Editing a nanobody against a bacterial carboxymuconolactone decarboxylase

The starting design is a 124-residue nanobody that sits on a mostly helical surface of its target, a bacterial carboxymuconolactone decarboxylase. All structures and outcomes here are computed predictions of the interface, untested by experiment.

Target sequence: MKNQPPKRFTIFMDKYPEIANAYSALGDSVHKAGPLDEKTRALIKVAISGGARMEGAFHSHIKKARMLGVTREEVEHIVFLTLPTLGFPSMMTLLSWVEDLYKKK

Starting nanobody: QVQLVETGGGLVQPGGSLRLSCTASGFTFSNRDMNWVRQAPGKGLEWLSGIKPDAITTSYADSVKGRFTISRDNAKNTLYLQMNSLQPDDTAVYFCARLHMYGFDFFPDPDEYWGQGTQVTVSS

Here is the predicted structure of the unmutated complex.
């Protein structure tokens, strides 16, 4: 099965290598800046992208978190933790995005 | 077109070793993060190890640290995984993946691409 990334993203990375390399280096520095372990960092990124309502990023971080051993129950708990701060409609949106991701598998 | 082709899987006894290879084409291999990921029967994907373009900066999941060694040859567009001290619970399909585990938060991740996988079976 063929899996092709969007061509314009590949073109951007090849055309602007200084920007791409700088962005990658920033991510590496942030990743190493503190004591949190890989699984904990992954869970936090799910929460951040969910709070920002970035559906694509939210799905991407959940996929990566799953590869690090994060369970569906742990992802749902993150979604529930948003309720007191984000409100019920926002939490239900995030929960529906979790459901969509696991249903498509 | 991008291709990632894994080889080197097979049947091995507990305590044995295997070396997996992944040949890449259709993209600039030497400037991309590369990873090994496995999927045991009936289980989800498990990230095992990653290596940066410099071929020096590596990371490992706790489950394989000390037993597996990731490496790359940028001149040959090839990623390697040396697996030592194999046990039955290492039985899985092993995938070569171009993937950012951190750093790039584009959505969808434009770099994400997977090979077809190679079967490793450790039988006692």
């Amino acid at each position: 099965m063929k899996n092709q990334p969007p061509k314009r993203f590949t073109i951007f990375m090849d055309k602007y290598p200084e920007i791409a390399n700088a962005y990658s280096a920033l991510g590496d520095s942030v990743h190493k800046a503190g004591p949190l372990d890989e699984k904990t960092r992954a869970l936090i990124k799910v929460a951040i992208s969910g709070g920002a309502r970035m559906e694509g990023a939210f799905h991407s971080h959940i996929k990566k978190a799953r590869m690090l051993g994060v369970t569906r129950e742990e992802v749902e708990h993150i979604v529930f933790l948003t309720l007191p701060t984000l409100g019920f409609p926002s939490m239900m949106t995030l929960l529906s995005w979790v459901e969509d991701l696991y249903k498509k598998k | 077109q991008v291709q990632l082709v894994e080889t080197g899987g097979g049947l091995v006894q507990p305590g044995g070793s295997l070396r997996l290879s992944c040949t890449a084409s259709g993209f600039t291999f030497s400037n991309r993060d590369m990873n090994w990921v496995r999927q045991a029967p009936g289980k989800g994907l498990e990230w095992l190890s990653g290596i940066k373009p410099d071929a020096i900066t590596t990371s490992y999941a706790d489950s394989v640290k000390g037993r597996f060694t990731i490496s790359r040859d940028n001149a040959k567009n090839t990623l390697y995984l040396q697996m030592n001290s194999l046990q039955p619970d290492d039985t899985a399909v092993y995938f070569c993946a171009r993937l950012h585990m951190y750093g790039f938060d584009f959505f969808p991740d434009p770099d994400e691409y997977w090979g077809q996988g190679t079967q490793v079976t450790v039988s006692s």

Residues are numbered sequentially along each chain, not by an antibody scheme. The binder's CDR3 loop supplies much of the interface: Met101 rests against target Lys64 and Leu68, while Phe104 and Phe106 meet target Tyr23. Framework residues Val37, Leu45, Trp47 and Trp114 gather around target Met67. Binder Arg32 and Lys52 form salt bridges with target Asp14 and Asp28, respectively.

The first variant carries Glu112Asp in CDR3, and the result is a predicted loss. Glu112 has no consistent contact with the target, and the variant cannot be placed with confidence, so the contacts do not explain why shortening this acid matters. The starting design remains the running best.

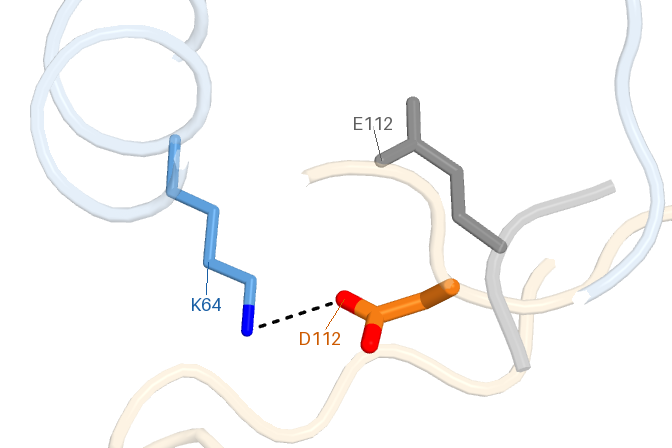
Glu112Asp is shown with target Lys64, with the old side chain in gray, the new one in orange and the target in blue. Only one of the repeated predictions is pictured each time, with dashes for its possible hydrogen bonds; the text goes by what most predictions agree on, which may be fewer bonds.

Asp109Leu, also in CDR3, leaves the prediction essentially unchanged and is not kept. The aspartate only grazes target Ser60 and Lys64, and the leucine finds no lasting partner. Elsewhere, the salt bridge from binder Arg32 to target Asp14 disappears without an evident net cost.

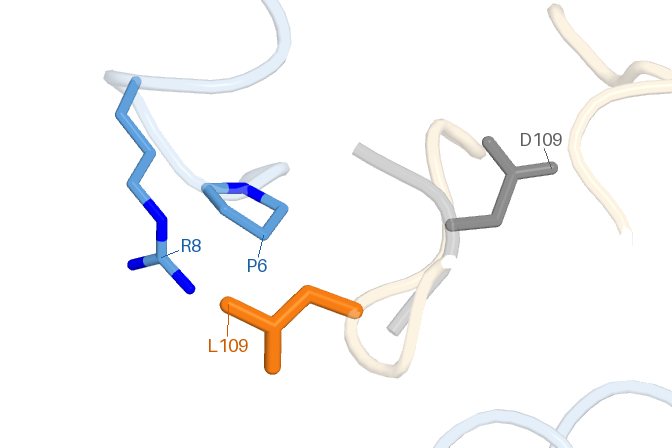
Asp109Leu is shown with target Pro6 and Arg8, the old binder overlaid on the new pose.

Arg32Asp, in CDR1, comes out behind in the prediction. Arginine lies against target Met13 and pairs with Asp14, whereas aspartate does neither, and binder Val37 also loses touch with target Met67. Placing a negative charge near the acidic Asp14 is a plausible cause.

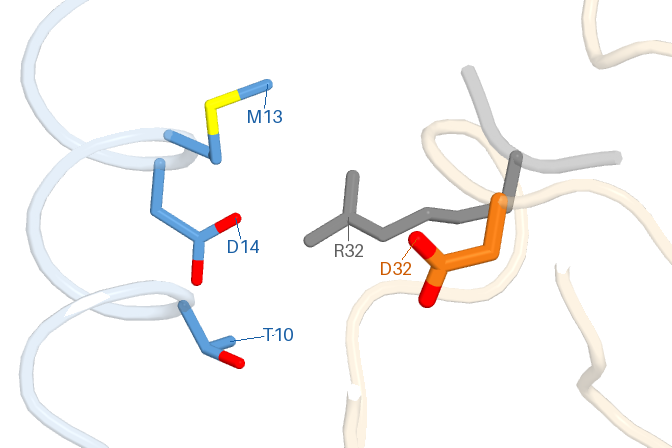
Arg32Asp is shown with target Thr10, Met13 and Asp14.

For Tyr102Leu in CDR3, the predicted effect is negative. Tyrosine leans on target Asp28 and His31; leucine keeps His31 but trades Asp28 for Glu38. A carboxylate may be a poor neighbor for a purely nonpolar side chain, and new contacts from binder Tyr113 to target Gln4 and Pro5 do not make up the difference.

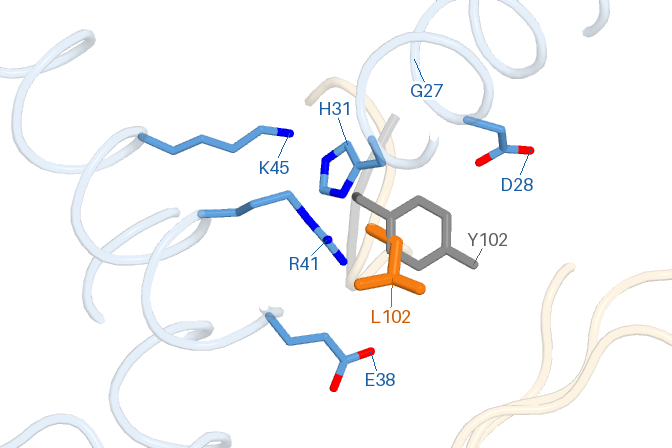
Tyr102Leu is shown among target residues including Asp28, His31 and Glu38.

At the same position, Tyr102Val gives a predicted gain and becomes the running best. Valine touches only target His31, giving up Asp28 without reaching Glu38. Taken with the leucine result, this suggests that a compact side chain can cover the histidine while staying clear of the nearby acids.

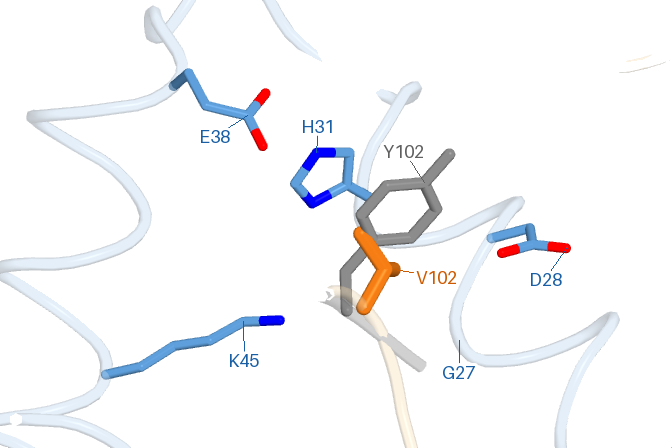
Tyr102Val is shown among target residues including Asp28, His31 and Glu38.

Combining Val102Thr with Phe104Leu brings a large predicted loss. Threonine keeps target His31 and adds a hydrogen bond to Asp28. In the running best, Phe104 spans target Phe9, Met13, Tyr23 and Ser24, and leucine retains all but Met13. Poorer filling of this largely hydrophobic patch could be responsible, as could the added polarity at binder position 102; the pair cannot tell us which.

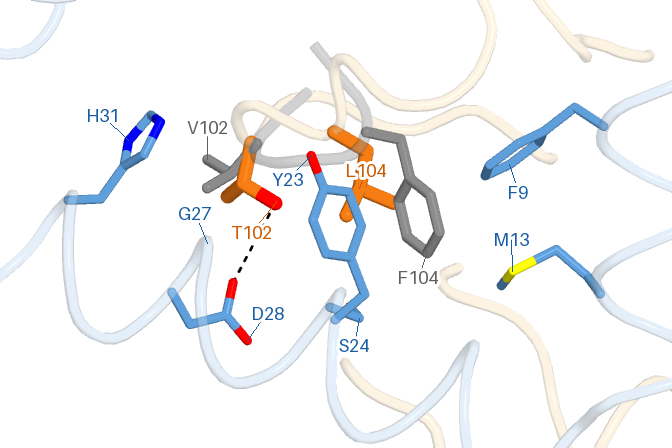
Val102Thr and Phe104Leu are shown with target residues including Phe9, Met13, Tyr23, Asp28 and His31.

Another CDR3 pair, His100Arg and Val102Phe, falls behind in the prediction. Arginine preserves the backbone hydrogen bond to target Lys64 but loses histidine's contact with target Phe9. Phenylalanine reaches target His31 and Glu38, as leucine did. That fits a preference for a small residue at 102, although either edit could carry the cost.

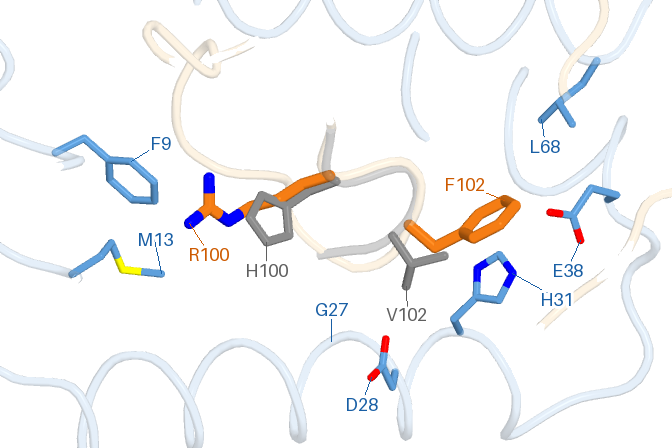
His100Arg and Val102Phe are shown with target residues including Phe9, His31 and Glu38.

The predicted effect of Met101Gln is strongly negative. Methionine lays its flexible, nonpolar chain against target Lys64 and Leu68. Glutamine is similar in length but ends in a polar amide, which probably suits that surface poorly. The variant has no reliable modelled placement, so its own contacts are unknown.

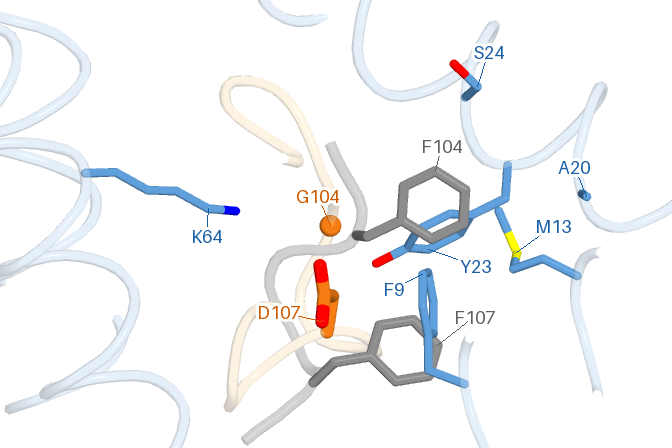
Phe104Gly and Phe107Asp are shown with target residues including Phe9, Met13, Tyr23 and Ser24.

Phe104Gly with Phe107Asp, tried just before Met101Gln and against the same running best, comes out far behind in the prediction. Glycine replaces the ring's broad contact with just a backbone hydrogen bond to target Tyr23, and Asp107 leaves target Phe9 to skim Ser60. The binder shifts, and its Asp105 loses target Lys45 and its packing against His61. Stripping both rings likely removes hydrophobic support for the loop.

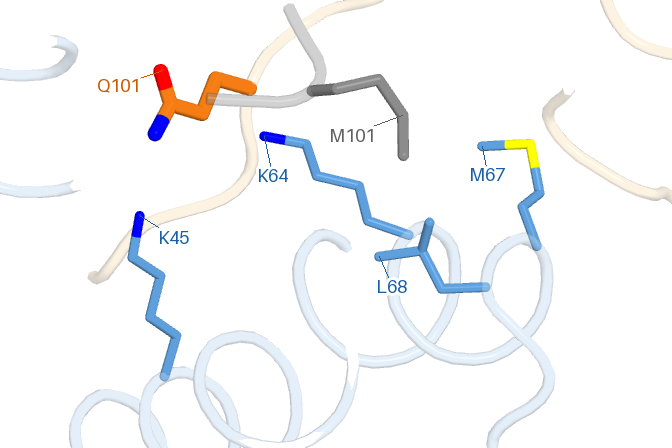
Met101Gln is shown with target Lys45, Lys64, Met67 and Leu68, the variant overlaid on the earlier design's pose.

Phe106Gly comes out ahead in the prediction and joins Val102 in the running best. The ring had rested on target Tyr23, while glycine only brushes Met54 and Ala57. Contacts alone do not account for the gain; perhaps glycine relieves crowding or lets CDR3 bend more comfortably.

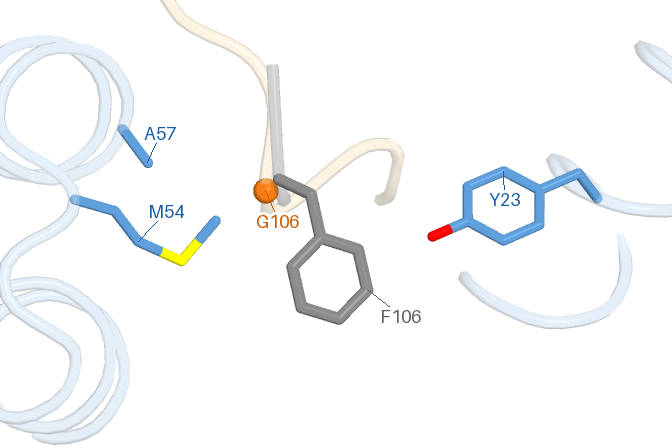
Phe106Gly is shown with target Tyr23, Met54 and Ala57.

Asp111Thr, further along CDR3, produces a predicted loss. Aspartate sits against target Phe9 and Thr10 and hydrogen bonds to the latter. Threonine exchanges these for contact with target Met13, which apparently does not replace a well-placed polar interaction.

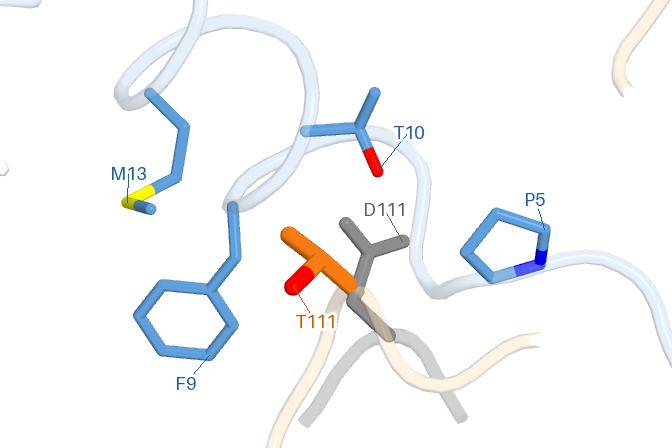
Asp111Thr is shown with target Pro5, Phe9, Thr10 and Met13.

With Gly103Tyr, the predicted loss is large. This CDR3 glycine lies just within reach of target Gly27, Lys45 and Lys64. A bulky ring may not fit there, or the loop may need glycine's backbone freedom, but the variant's placement is too uncertain to decide.

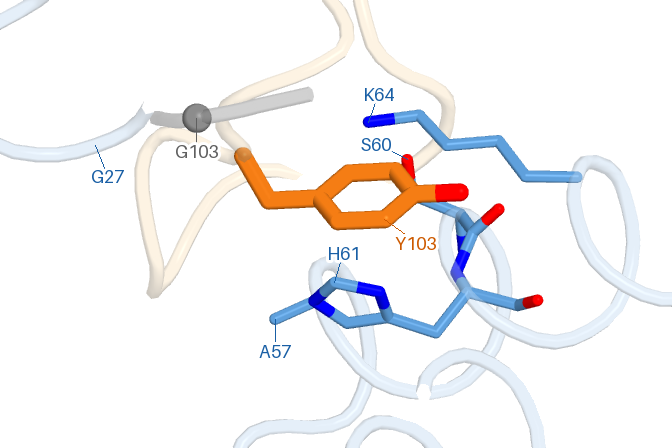
Gly103Tyr is shown with target residues including Gly27, His61 and Lys64, the variant overlaid on the earlier design's pose.

Phe107Asp, now on its own, has a strongly negative predicted effect. The ring's contact with target Phe9 dwindles to a glancing one, while binder Trp47 loses target Leu68 and binder Pro108 loses target Gly56. New contacts from binder Arg32 and Asp111 do not compensate. A small charged group seems a poor match for this aromatic surface, even with Phe104 intact.

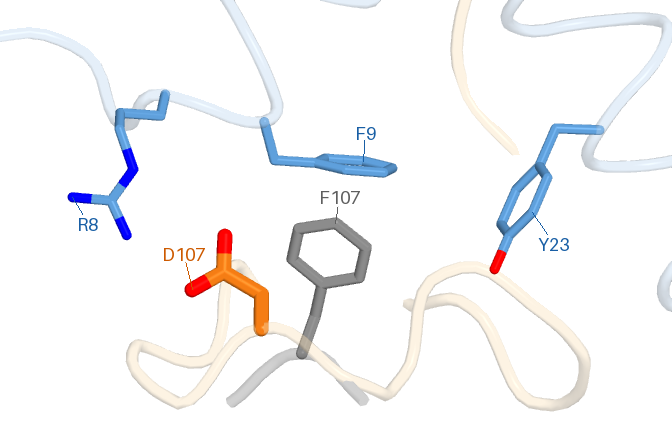
Phe107Asp is shown with target Arg8, Phe9 and Tyr23.

Arg32Trp finishes about level in the prediction and is not carried forward. Tryptophan keeps target Met13, adds Phe9 and Thr10, and replaces the salt bridge to Asp14 with a hydrogen bond. Binder Arg98 and Asp111 also gain hydrogen bonds to target Thr10. A busier interface, then, need not be predicted to bind better.

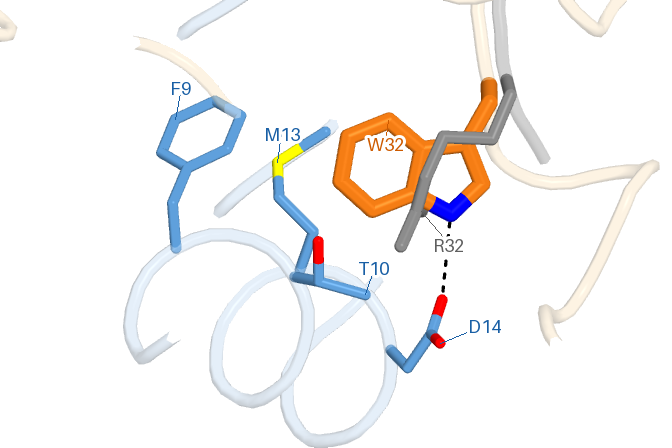
Arg32Trp is shown with target Phe9, Thr10, Met13 and Asp14.

Arg32Gly together with Phe107Trp has a positive predicted effect, and both edits enter the running best. Glycine gives up target Met13 and Asp14, but binder Asn31 now hydrogen bonds to Asp14, and binder Val2 meets target Asn3 and Pro6. Trp107 keeps target Phe9 and extends to Phe12. The larger ring plausibly suits this aromatic patch, though neither edit is tested alone.

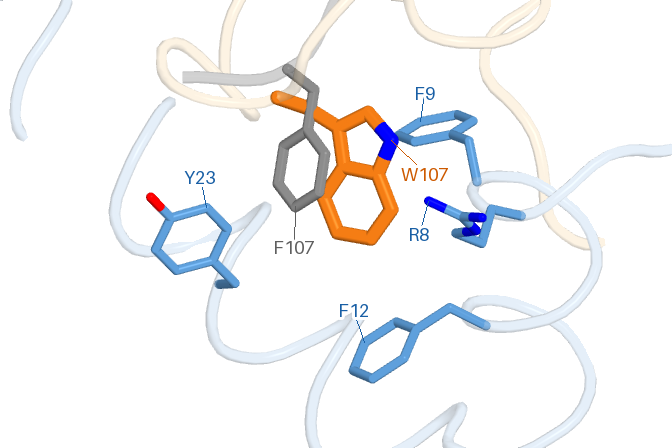
Phe107Trp is shown with target Arg8, Phe9, Phe12 and Tyr23.

Asp105Ile lands far behind in the prediction. This CDR3 aspartate nestles against target Lys45 and His61 and forms a salt bridge with the lysine; isoleucine retains only the backbone hydrogen bond to His61. The binder shifts, and its Val2, Thr28 and Arg98 lose their links to target Pro6, Asp14 and Thr10, respectively. The charge pair probably helps hold the whole nanobody in position.

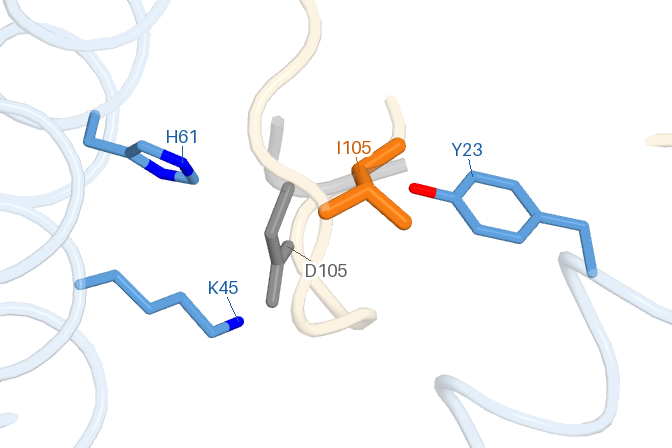
Asp105Ile is shown with target Tyr23, Lys45 and His61.

The best design overall carries Arg32Gly, Tyr102Val, Phe106Gly and Phe107Trp. It shows a large predicted gain over the start, and its interface is modelled with confidence.

Final nanobody: QVQLVETGGGLVQPGGSLRLSCTASGFTFSNGDMNWVRQAPGKGLEWLSGIKPDAITTSYADSVKGRFTISRDNAKNTLYLQMNSLQPDDTAVYFCARLHMVGFDGWPDPDEYWGQGTQVTVSS

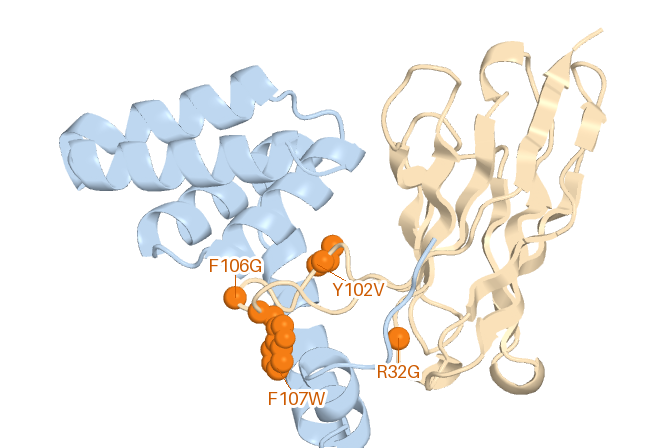
The final complex is shown with the target in pale blue, the binder in pale orange and the side chains that differ from the start as orange spheres.

Against this target, the predictions favor a binder whose CDR3 combines hydrophobic packing with well-placed acids. That means methionine at 101 against target Lys64 and Leu68, an aromatic ring at 107 against target Phe9, and probably phenylalanine at 104 by target Tyr23, though 104 is only edited in pairs. Aspartate is favored at 105, facing target Lys45, and at 111, facing target Thr10. The framework cluster around target Met67 is present in both the starting and final designs but is never edited.

The predictions also favor small residues between these anchors: valine at 102 and glycine at 103 and 106. Binder position 32 can do without its salt bridge, but fares worse as aspartate. Other things to avoid are a polar amide at 101, leucine at 102, bulk at 103, a nonpolar replacement at 105, an acid at 107 and, for reasons the contacts do not reveal, shortening Glu112.